The target is a phosphotyrosine protein phosphatase I domain-containing protein from Bacteroidota.

Target sequence: MIKNIILSILVIYTIFACETNSKSKEIVFVCTHGAARSPIATAYFNKLAKEHNLNYHAVFRGTEPDSSLTQETVNGLAIDGFDTKNWKPEKVTMNDIEKANKVITFDCSVPSASADEMIEWNGTPSISKDYNIARDVIKNHVEQLIEKLKKE

Starting nanobody, numbered sequentially along the chain: QVQLVESGGGLVQAGASLRLSCAASGSISDSGGSAFGWYRQAPGKQRELVAAILAADDYTNYADSVKGRFTISRDRAKNMVYLQMNSLKPEDTAVYYCNFDFQGGSSYYESWGQGTQVTVSS

Folding the sequences together gives this model.
Amino acid sequence: MIKNIILSILVIYTIFACETNSKSKEIVFVCTHGAARSPIATAYFNKLAKEHNLNYHAVFRGTEPDSSLTQETVNGLAIDGFDTKNWKPEKVTMNDIEKANKVITFDCSVPSASADEMIEWNGTPSISKDYNIARDVIKNHVEQLIEKLKKE
Amino acid sequence: QVQLVESGGGLVQAGASLRLSCAASGSISDSGGSAFGWYRQAPGKQRELVAAILAADDYTNYADSVKGRFTISRDRAKNMVYLQMNSLKPEDTAVYYCNFDFQGGSSYYESWGQGTQVTVSS
């Protein structure tokens, strides 16, 4: 009786350990407000990573987050086929940076000493002036990142 | 939170077909890069992706080892995800897991079923 219980517990523990080994790696996109550039990058990264069967996912953060995405971002992403219902900017934390496989910043600063790899994508054109131009710049950066991740 | 229950596994001869079903319940989002997937794990091996279907637009992706033989599909009205497995080979022997991968912008989670055994004898 007791031996059978102990053996069952060991089998369950082994199954748990195997499942954690395949966990998706996190990319953190950060801009100041978390409301335009980083949500656009997150949307395209997650779509392209799945299309290429990469075991990565992305989330977005702000250093000084707004309460919601900008209207231009919501409208532009909806036209592009993304549903951003319930997307809310959240403040970047030290835990986000420490757990991330990569942290990618858009013209803002985060503590670099805590991240494994930091990448800067500076100079994105204004989303509010021209969503399509800004989106295409961001999308091109994401596509280059996807090609890099395929080789790792 | 999404709960997933697989069914349809079993023991079959090489060359046979099986259809796996995954019943999904709970709060399912069809947004962003969220996806349902079938993964498999053979004894002593890492769990691997077999097929994925994007929740928003039903775009599908397959592992090279199953392309042309397996088909993932979804019945949105019934919240069912299927894996049609044709021309089965002994190397397809594994526990097959249904997965839902929620990618909601600022948040991410994975939900997994308990798995269904598929055994293909030569």

All structures and binding outcomes here are computed predictions, and none has been tested by experiment.

## Candidate 1

Problem: What happens when the starting nanobody receives Asp101Glu and Gly104Glu, both in CDR3?

Solution: Predicted binding is stronger, and this candidate becomes the baseline. The longer Glu101 keeps the salt bridge to target Lys50, while Glu104 gives up glycine's backbone hydrogen bond to target Trp87 and only grazes Asn86. The pose shifts, exchanging some hydrogen bonds for packing against target Lys47, Asn53 and Trp87. Neither mutation can take the credit alone.

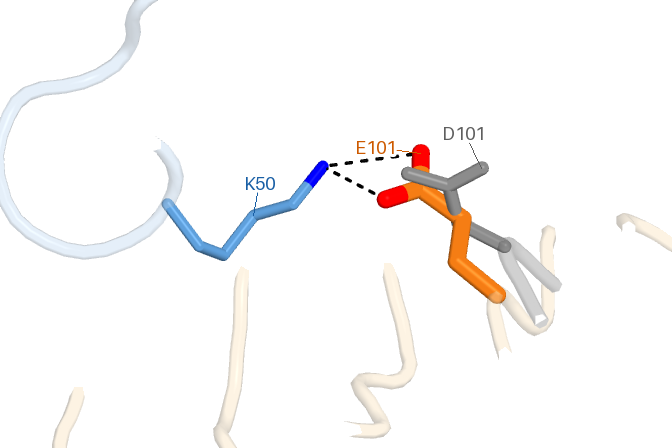
Asp101Glu beside target Lys50, with the old side chain gray, the new one orange and the target blue. Throughout, dashed lines are the polar contacts of just the one model drawn; the text counts only contacts that most of the models share.

## Candidate 2

Problem: How does isoleucine fare in CDR2 and CDR3, with Leu54Ile and Glu104Ile?

Solution: The pair weakens predicted binding. Leu54 rests against target Lys47 and Lys50, whereas Ile54, which branches closer to the backbone, retains only Lys50. Position 104 still just brushes target Asn86. Binder Asp57 gains a salt bridge to target Lys47, yet the baseline stands. The lost packing may matter, but its effect is not isolated.

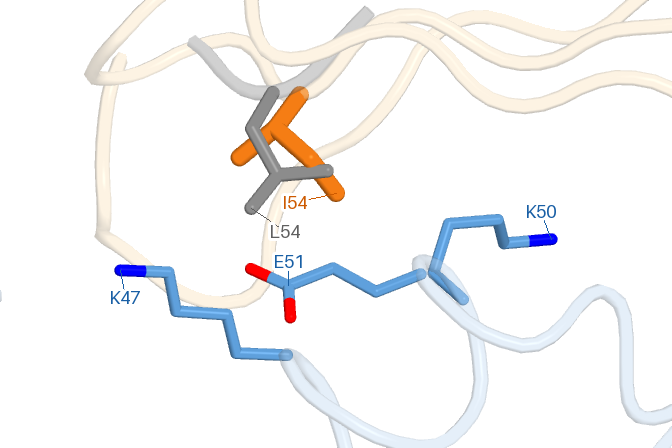
Leu54Ile with target Lys47, Lys50 and Glu51.

## Candidate 3

Problem: Glu104Arg reverses a charge in CDR3, and Ser107Gly removes a nearby side chain. What do you expect?

Solution: Predicted binding is much stronger, and both mutations join the baseline. Where Glu104 has little contact, Arg104 forms a salt bridge with target Glu19. Gly107 loses serine's hydrogen bond to target Arg61. In a shifted pose, binder Glu101, Phe102 and Tyr108 settle against target Lys50, Glu19 and Ser22, respectively. The new charge pair and glycine's flexibility could both contribute.

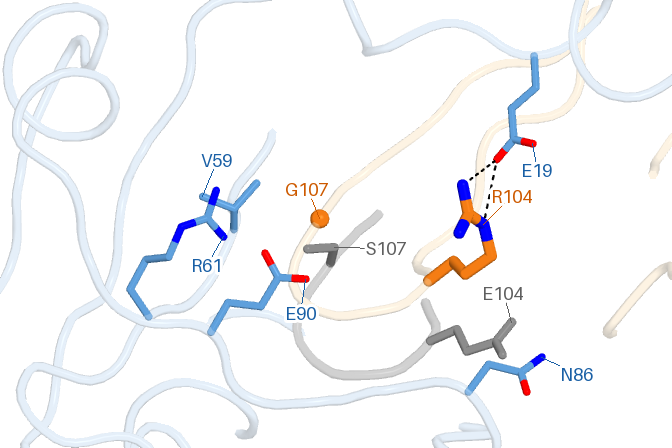
Ser107Gly and Glu104Arg with target Glu19, Val59, Arg61, Asn86 and Glu90.

## Candidate 4

Problem: Does the length of the acid at CDR3 position 101 matter when Glu101Asp is made alone?

Solution: It does: predicted binding is weaker, so Glu101 stays. Both acids form a salt bridge with target Lys50, but here only glutamate also nestles against it. Binder Gln103 loses its packing with target Asn46, and binder Ser106 its backbone hydrogen bond to target Phe60. Glutamate's extra methylene probably lets the loop reach the lysine while keeping its other contacts.

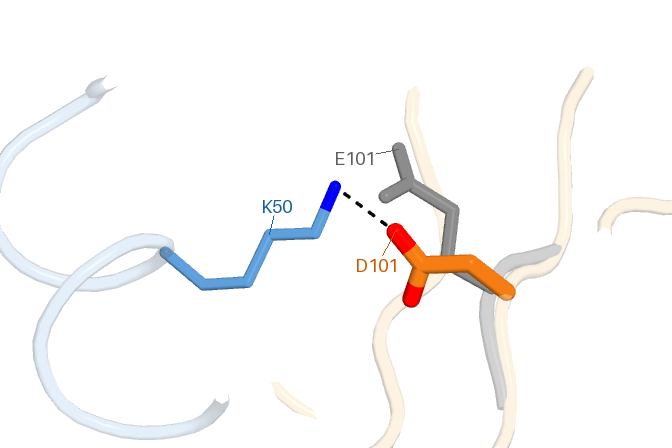
Glu101Asp beside target Lys50, with the old binder laid onto the new pose.

## Candidate 5

Problem: What follows if Gln103Tyr and Ser106Phe bring aromatic rings into CDR3?

Solution: Much weaker predicted binding follows, with no reliable placement of the nanobody. In the baseline, which is kept, Gln103 lies against target Asn46 and Trp87, and Ser106 hydrogen-bonds to target Phe60, Arg61, Lys88 and Glu90 through its backbone or hydroxyl. Phenylalanine lacks that hydroxyl and needs far more room. That is a plausible cause, though Tyr103 may add to it.

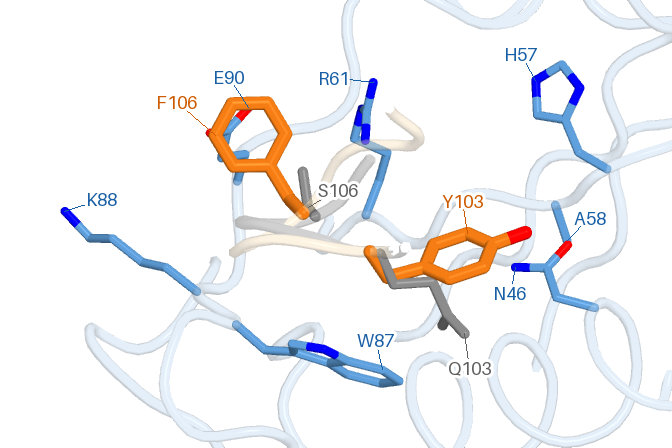
Ser106Phe and Gln103Tyr laid onto the earlier pose, near target Asn46, Arg61, Trp87 and Glu90.

## Candidate 6

Problem: Consider Leu54Tyr in CDR2 together with Ser111Tyr in CDR3. Which way does the prediction move?

Solution: Predicted binding becomes far weaker, and neither tyrosine is kept. Leu54 sits against target Lys50 and Glu51, while Ser111 only skims target Cys18 and Glu19. A ring at 54 might crowd the target helix, but the candidate has no dependable pose in which to check this.

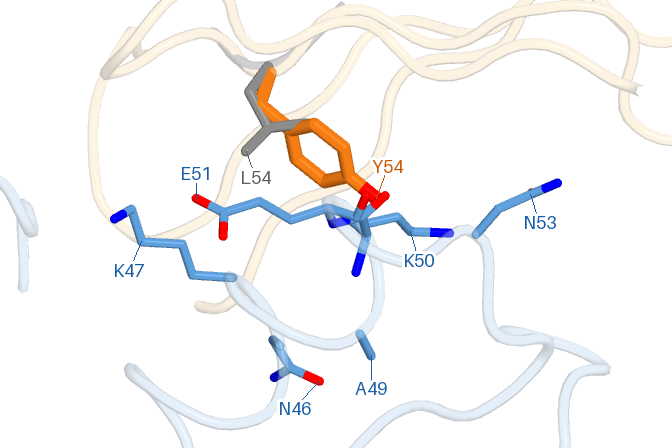
Leu54Tyr laid onto the earlier pose, near target Lys47, Lys50, Glu51 and Asn53.

## Candidate 7

Problem: What about phenylalanine in both CDR2 and CDR3, through Leu54Phe and Ser106Phe?

Solution: This candidate is predicted to bind much more weakly than the baseline and is set aside. Its position on the target is uncertain. The mutations enlarge the leucine beside target Lys50 and Glu51 and remove the hydroxyl that bonds to target Arg61 and Glu90. Either change could be responsible.

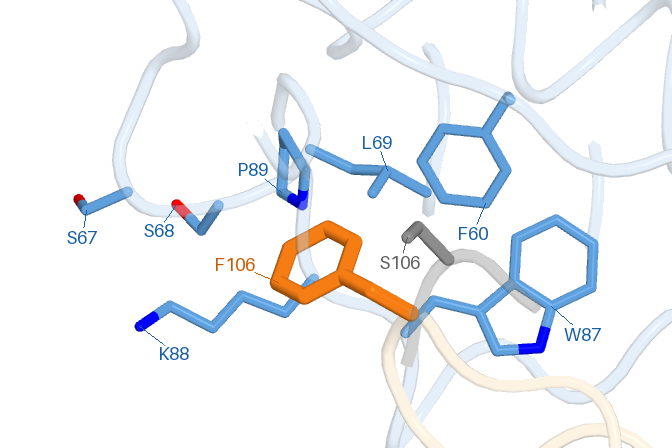
Ser106Phe laid onto the earlier pose, near target Phe60, Trp87, Lys88 and Pro89.

## Candidate 8

Problem: Gly105Leu gives a CDR3 glycine a hydrophobic side chain. What is the effect?

Solution: This mutation alone makes predicted binding far weaker, so Gly105 stays. The glycine's backbone hydrogen-bonds to the backbones of target Asn86 and Lys88, whereas the leucine candidate finds no convincing pose. Such a close approach between chains probably depends on glycine's small size or its freedom to adopt unusual backbone angles.

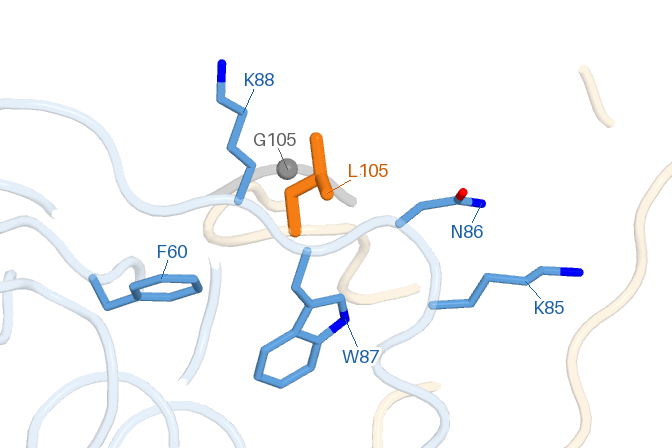
Gly105Leu laid onto the earlier pose, near target Phe60, Asn86, Trp87 and Lys88.

## Candidate 9

Problem: How does CDR3 respond to Ser106Pro combined with Tyr108Ser?

Solution: Predicted binding is much weaker, no trustworthy pose emerges, and the baseline holds. Proline has neither a hydroxyl nor a backbone NH, so it is poorly equipped to reproduce the hydrogen bonds of Ser106. Tyr108Ser removes the ring that lies against target Ser22, Asn46 and His57. Both losses look costly, but their shares cannot be separated.

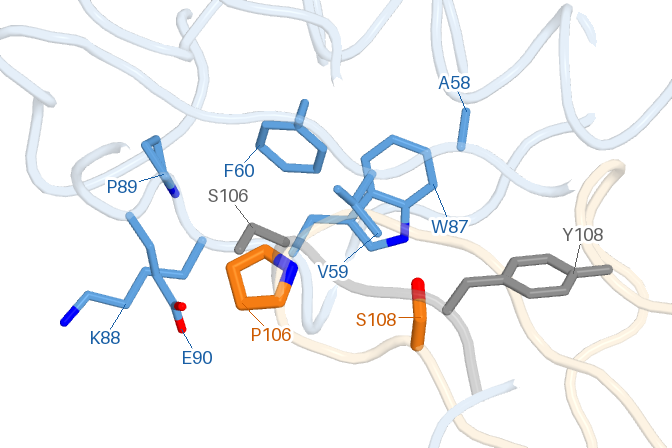
Ser106Pro and Tyr108Ser laid onto the earlier pose, near target Val59, Phe60, Lys88 and Glu90.

## Candidate 10

Problem: What does Gly107Asn do by placing a polar side chain next to binder Ser106?

Solution: It strengthens predicted binding, and Asn107 enters the baseline. Gly107 makes only faint contact with target Val59, while asparagine hydrogen-bonds to target Arg61. Binder Ser106 also gains a hydrogen bond to the backbone of target Phe60. These bonds along the target strand appear to outweigh the packing lost at target Asn46 and Asn21.

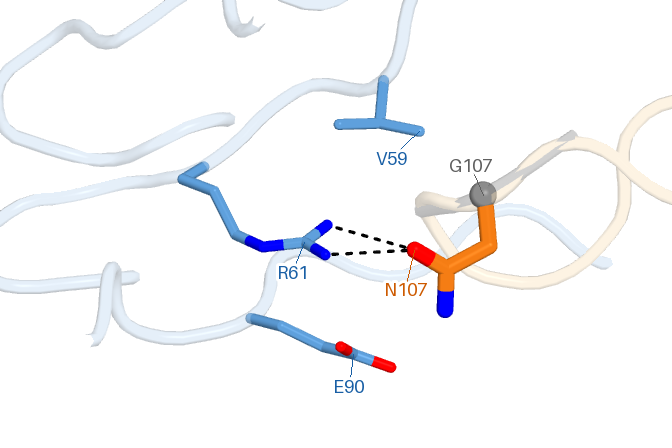
Gly107Asn with target Val59, Arg61 and Glu90.

## Candidate 11

Problem: Ala52Asp adds an acid to CDR2, while Glu110Tyr removes one from CDR3. Where does the balance fall?

Solution: It falls toward much weaker predicted binding, and both mutations are dropped. Asp52 turns a marginal contact with target Lys50 into a salt bridge. However, Tyr110 leans on target Ser24, losing glutamate's hydrogen bond and packing with target Ser22. In CDR1, Ser31 and Gly32 lose their hold on target Asp83 and Gly81. A new salt bridge has to be weighed against changes across the whole interface.

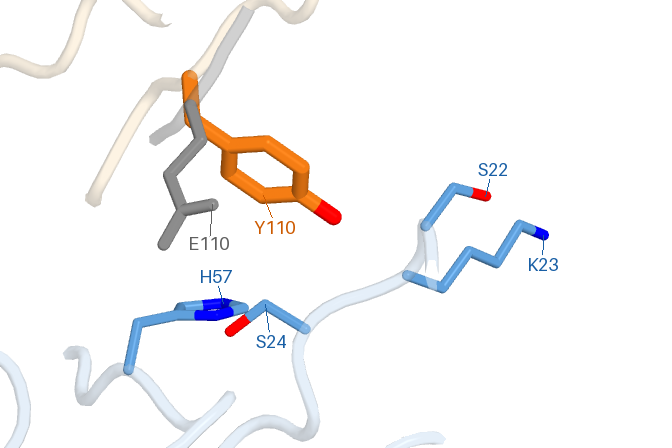
Glu110Tyr with target Ser22, Lys23, Ser24 and His57, the old binder laid onto the new pose.

## Candidate 12

Problem: What would you predict for Phe102Met and Ser111Asn, near opposite ends of CDR3?

Solution: Binding is predicted to be far weaker, leaving the baseline unchanged. Neither position touches the target consistently, before or after mutation. Elsewhere, binder Ser29 and Ser106 lose hydrogen bonds to target Asp83 and Phe60, respectively. A change in loop shape is possible, but the contacts do not explain so large an effect.

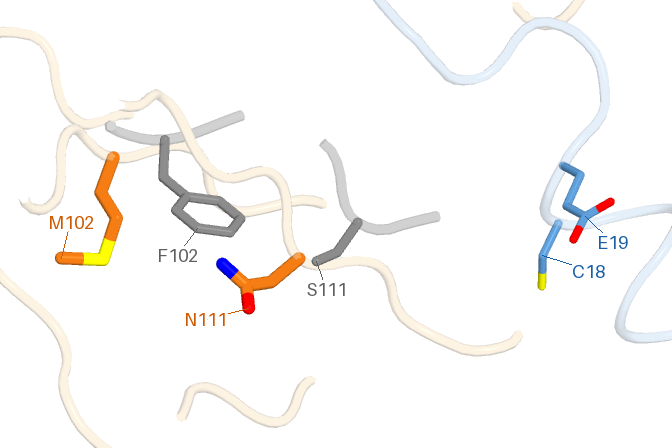
Phe102Met and Ser111Asn with target Cys18 and Glu19.

## Candidate 13

Problem: Asn61Glu in CDR2 and Arg104Leu in CDR3 both make the binder more negative. What results?

Solution: The result is much weaker predicted binding, and neither mutation carries forward. Asn61 hydrogen-bonds to the backbone of target Lys50 and touches Asn53; Glu61 instead sits against target Glu51, where like charges may repel. Arg104 only grazes target Asn86 in this baseline, without its earlier salt bridge, and Leu104 makes fuller contact there. The pose also shifts, and CDR1 loses contacts with target Asp83.

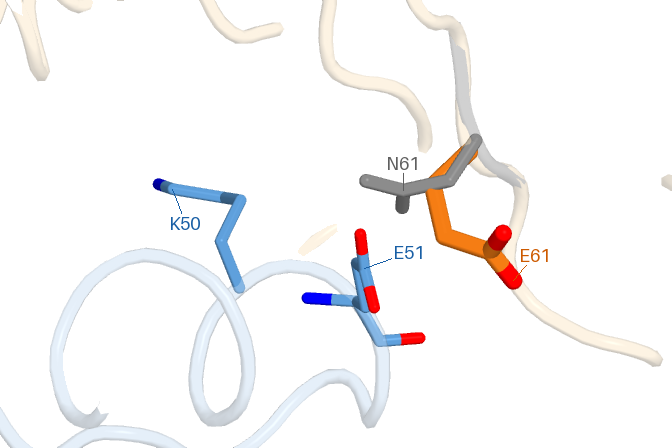
Asn61Glu with target Lys50 and Glu51, the old binder laid onto the new pose.

## Candidate 14

Problem: In CDR1, Ser31Asn exchanges a hydroxyl for a larger amide. How does it compare?

Solution: Predicted binding is weaker with asparagine, so Ser31 remains. Both residues contact target Asp83 and hydrogen-bond to its backbone, and Asn31 also reaches target Phe82. These contacts offer no clear reason for the decline.

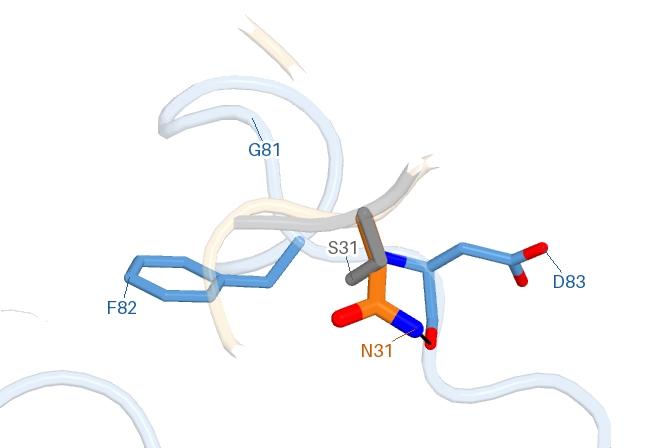
Ser31Asn with target Gly81, Phe82 and Asp83.

## Candidate 15

Problem: What happens when neighboring CDR1 glycines acquire side chains through Gly32Val and Gly33Ser?

Solution: Predicted binding weakens sharply, and the glycines stay. Val32 keeps the backbone hydrogen bond to target Gly81 and adds packing against target Lys47, Gly81 and Phe82. Ser33 meets Phe82 more fully than glycine does. Since contact increases, the cost may lie in strain within the binder's loop.

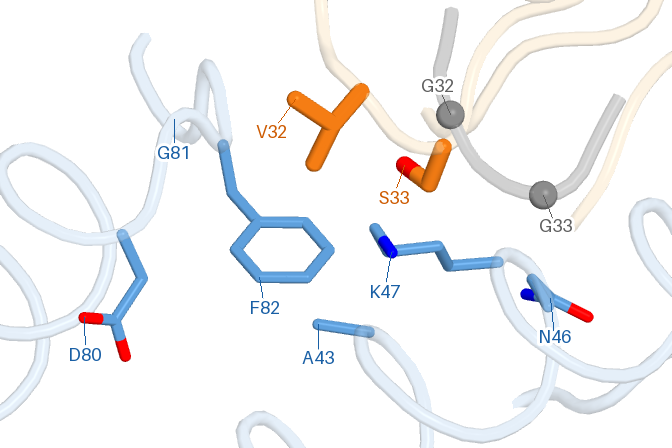
Gly32Val and Gly33Ser with target Asn46, Lys47, Gly81 and Phe82.

## Candidate 16

Problem: Gln103Phe and Tyr109Leu make CDR3 more hydrophobic. How does the candidate fare?

Solution: Its predicted binding is far weaker, and the baseline is retained. Gln103 contacts target Trp87, while Phe103 also reaches target Thr42, Val59 and Phe60. Leu109 gains contact with target Asn21. Some hydrogen bonds appear elsewhere, but binder Ser106 loses its backbone pairing with target Phe60, and binder Ser31 its bond to target Asp83. The added packing may displace interactions that matter more.

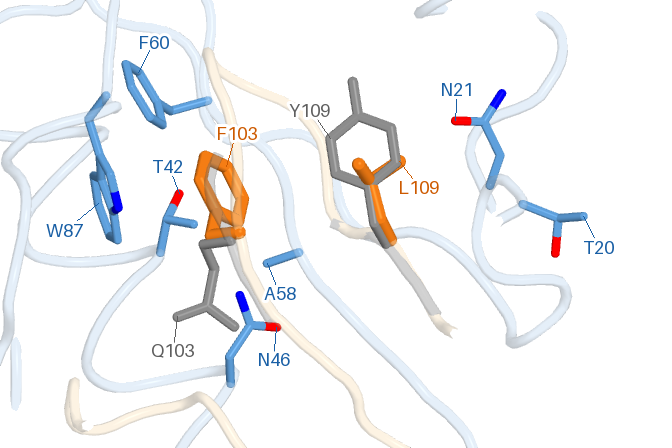
Gln103Phe and Tyr109Leu with target Asn21, Thr42, Phe60 and Trp87.

## Candidate 17

Problem: With Asn107 now in CDR3, what comes of pairing Ser106Phe with Ser111Asn?

Solution: Predicted binding is much weaker, with no well-defined pose, and the pair is discarded. Ser111 has no stable target contact, whereas Ser106 bonds to target Phe60, Arg61 and Glu90. Suspicion falls on Ser106Phe, but it never appears alone, and Ser111Asn also occurs in another candidate with far weaker predicted binding.

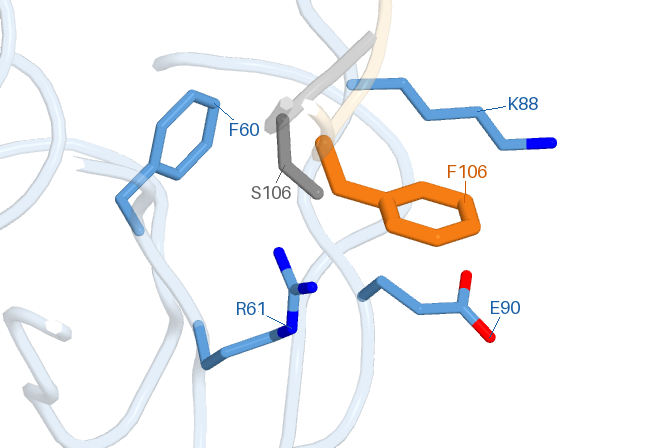
Ser106Phe with target Phe60, Arg61, Lys88 and Glu90.

## What the predictions favor

The best design carries Asp101Glu, Gly104Arg and Ser107Asn. Its interface is modelled with confidence, and its predicted binding is much stronger than that of the starting nanobody.

Final sequence: QVQLVESGGGLVQAGASLRLSCAASGSISDSGGSAFGWYRQAPGKQRELVAAILAADDYTNYADSVKGRFTISRDRAKNMVYLQMNSLKPEDTAVYYCNFEFQRGSNYYESWGQGTQVTVSS

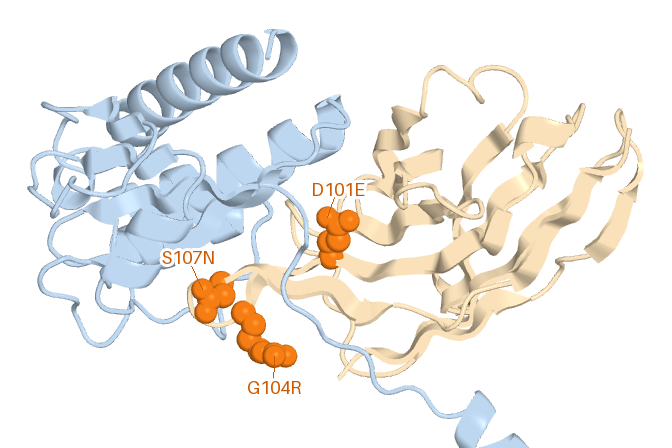
The final complex, with the target pale blue, the binder pale orange and side chains that differ from the start as orange spheres.

The predictions favor a CDR3 that approaches closely with small or polar residues. Gly105 pairs with the backbone of target Asn86 and Lys88, Ser106 bonds to target Phe60, Arg61 and Glu90, and Asn107 adds a bond to Arg61. Around them, binder Gln103 meets target Trp87, the Tyr108 ring covers target Asn46 and His57, and Glu110 bonds to target Ser22. Arg104 arrives with a large predicted gain, though its own share is unknown and its salt bridge does not persist.

At the target helix, Lys50 favors glutamate over aspartate at binder position 101, with binder Leu54 supplying packing and Asn61 a neutral hydrogen bond. In CDR1, the predictions prefer small residues, Ser31, Gly32 and Gly33, beside the target loop from Gly81 to Asp83.

They disfavor bulk at binder position 105 and, on the evidence of paired mutations, replacement of Ser106, aromatic rings at 54 or 103, and an acid at 61. Extra contact alone is a poor guide: this target appears to reward side chains that leave the close backbone hydrogen bonds intact.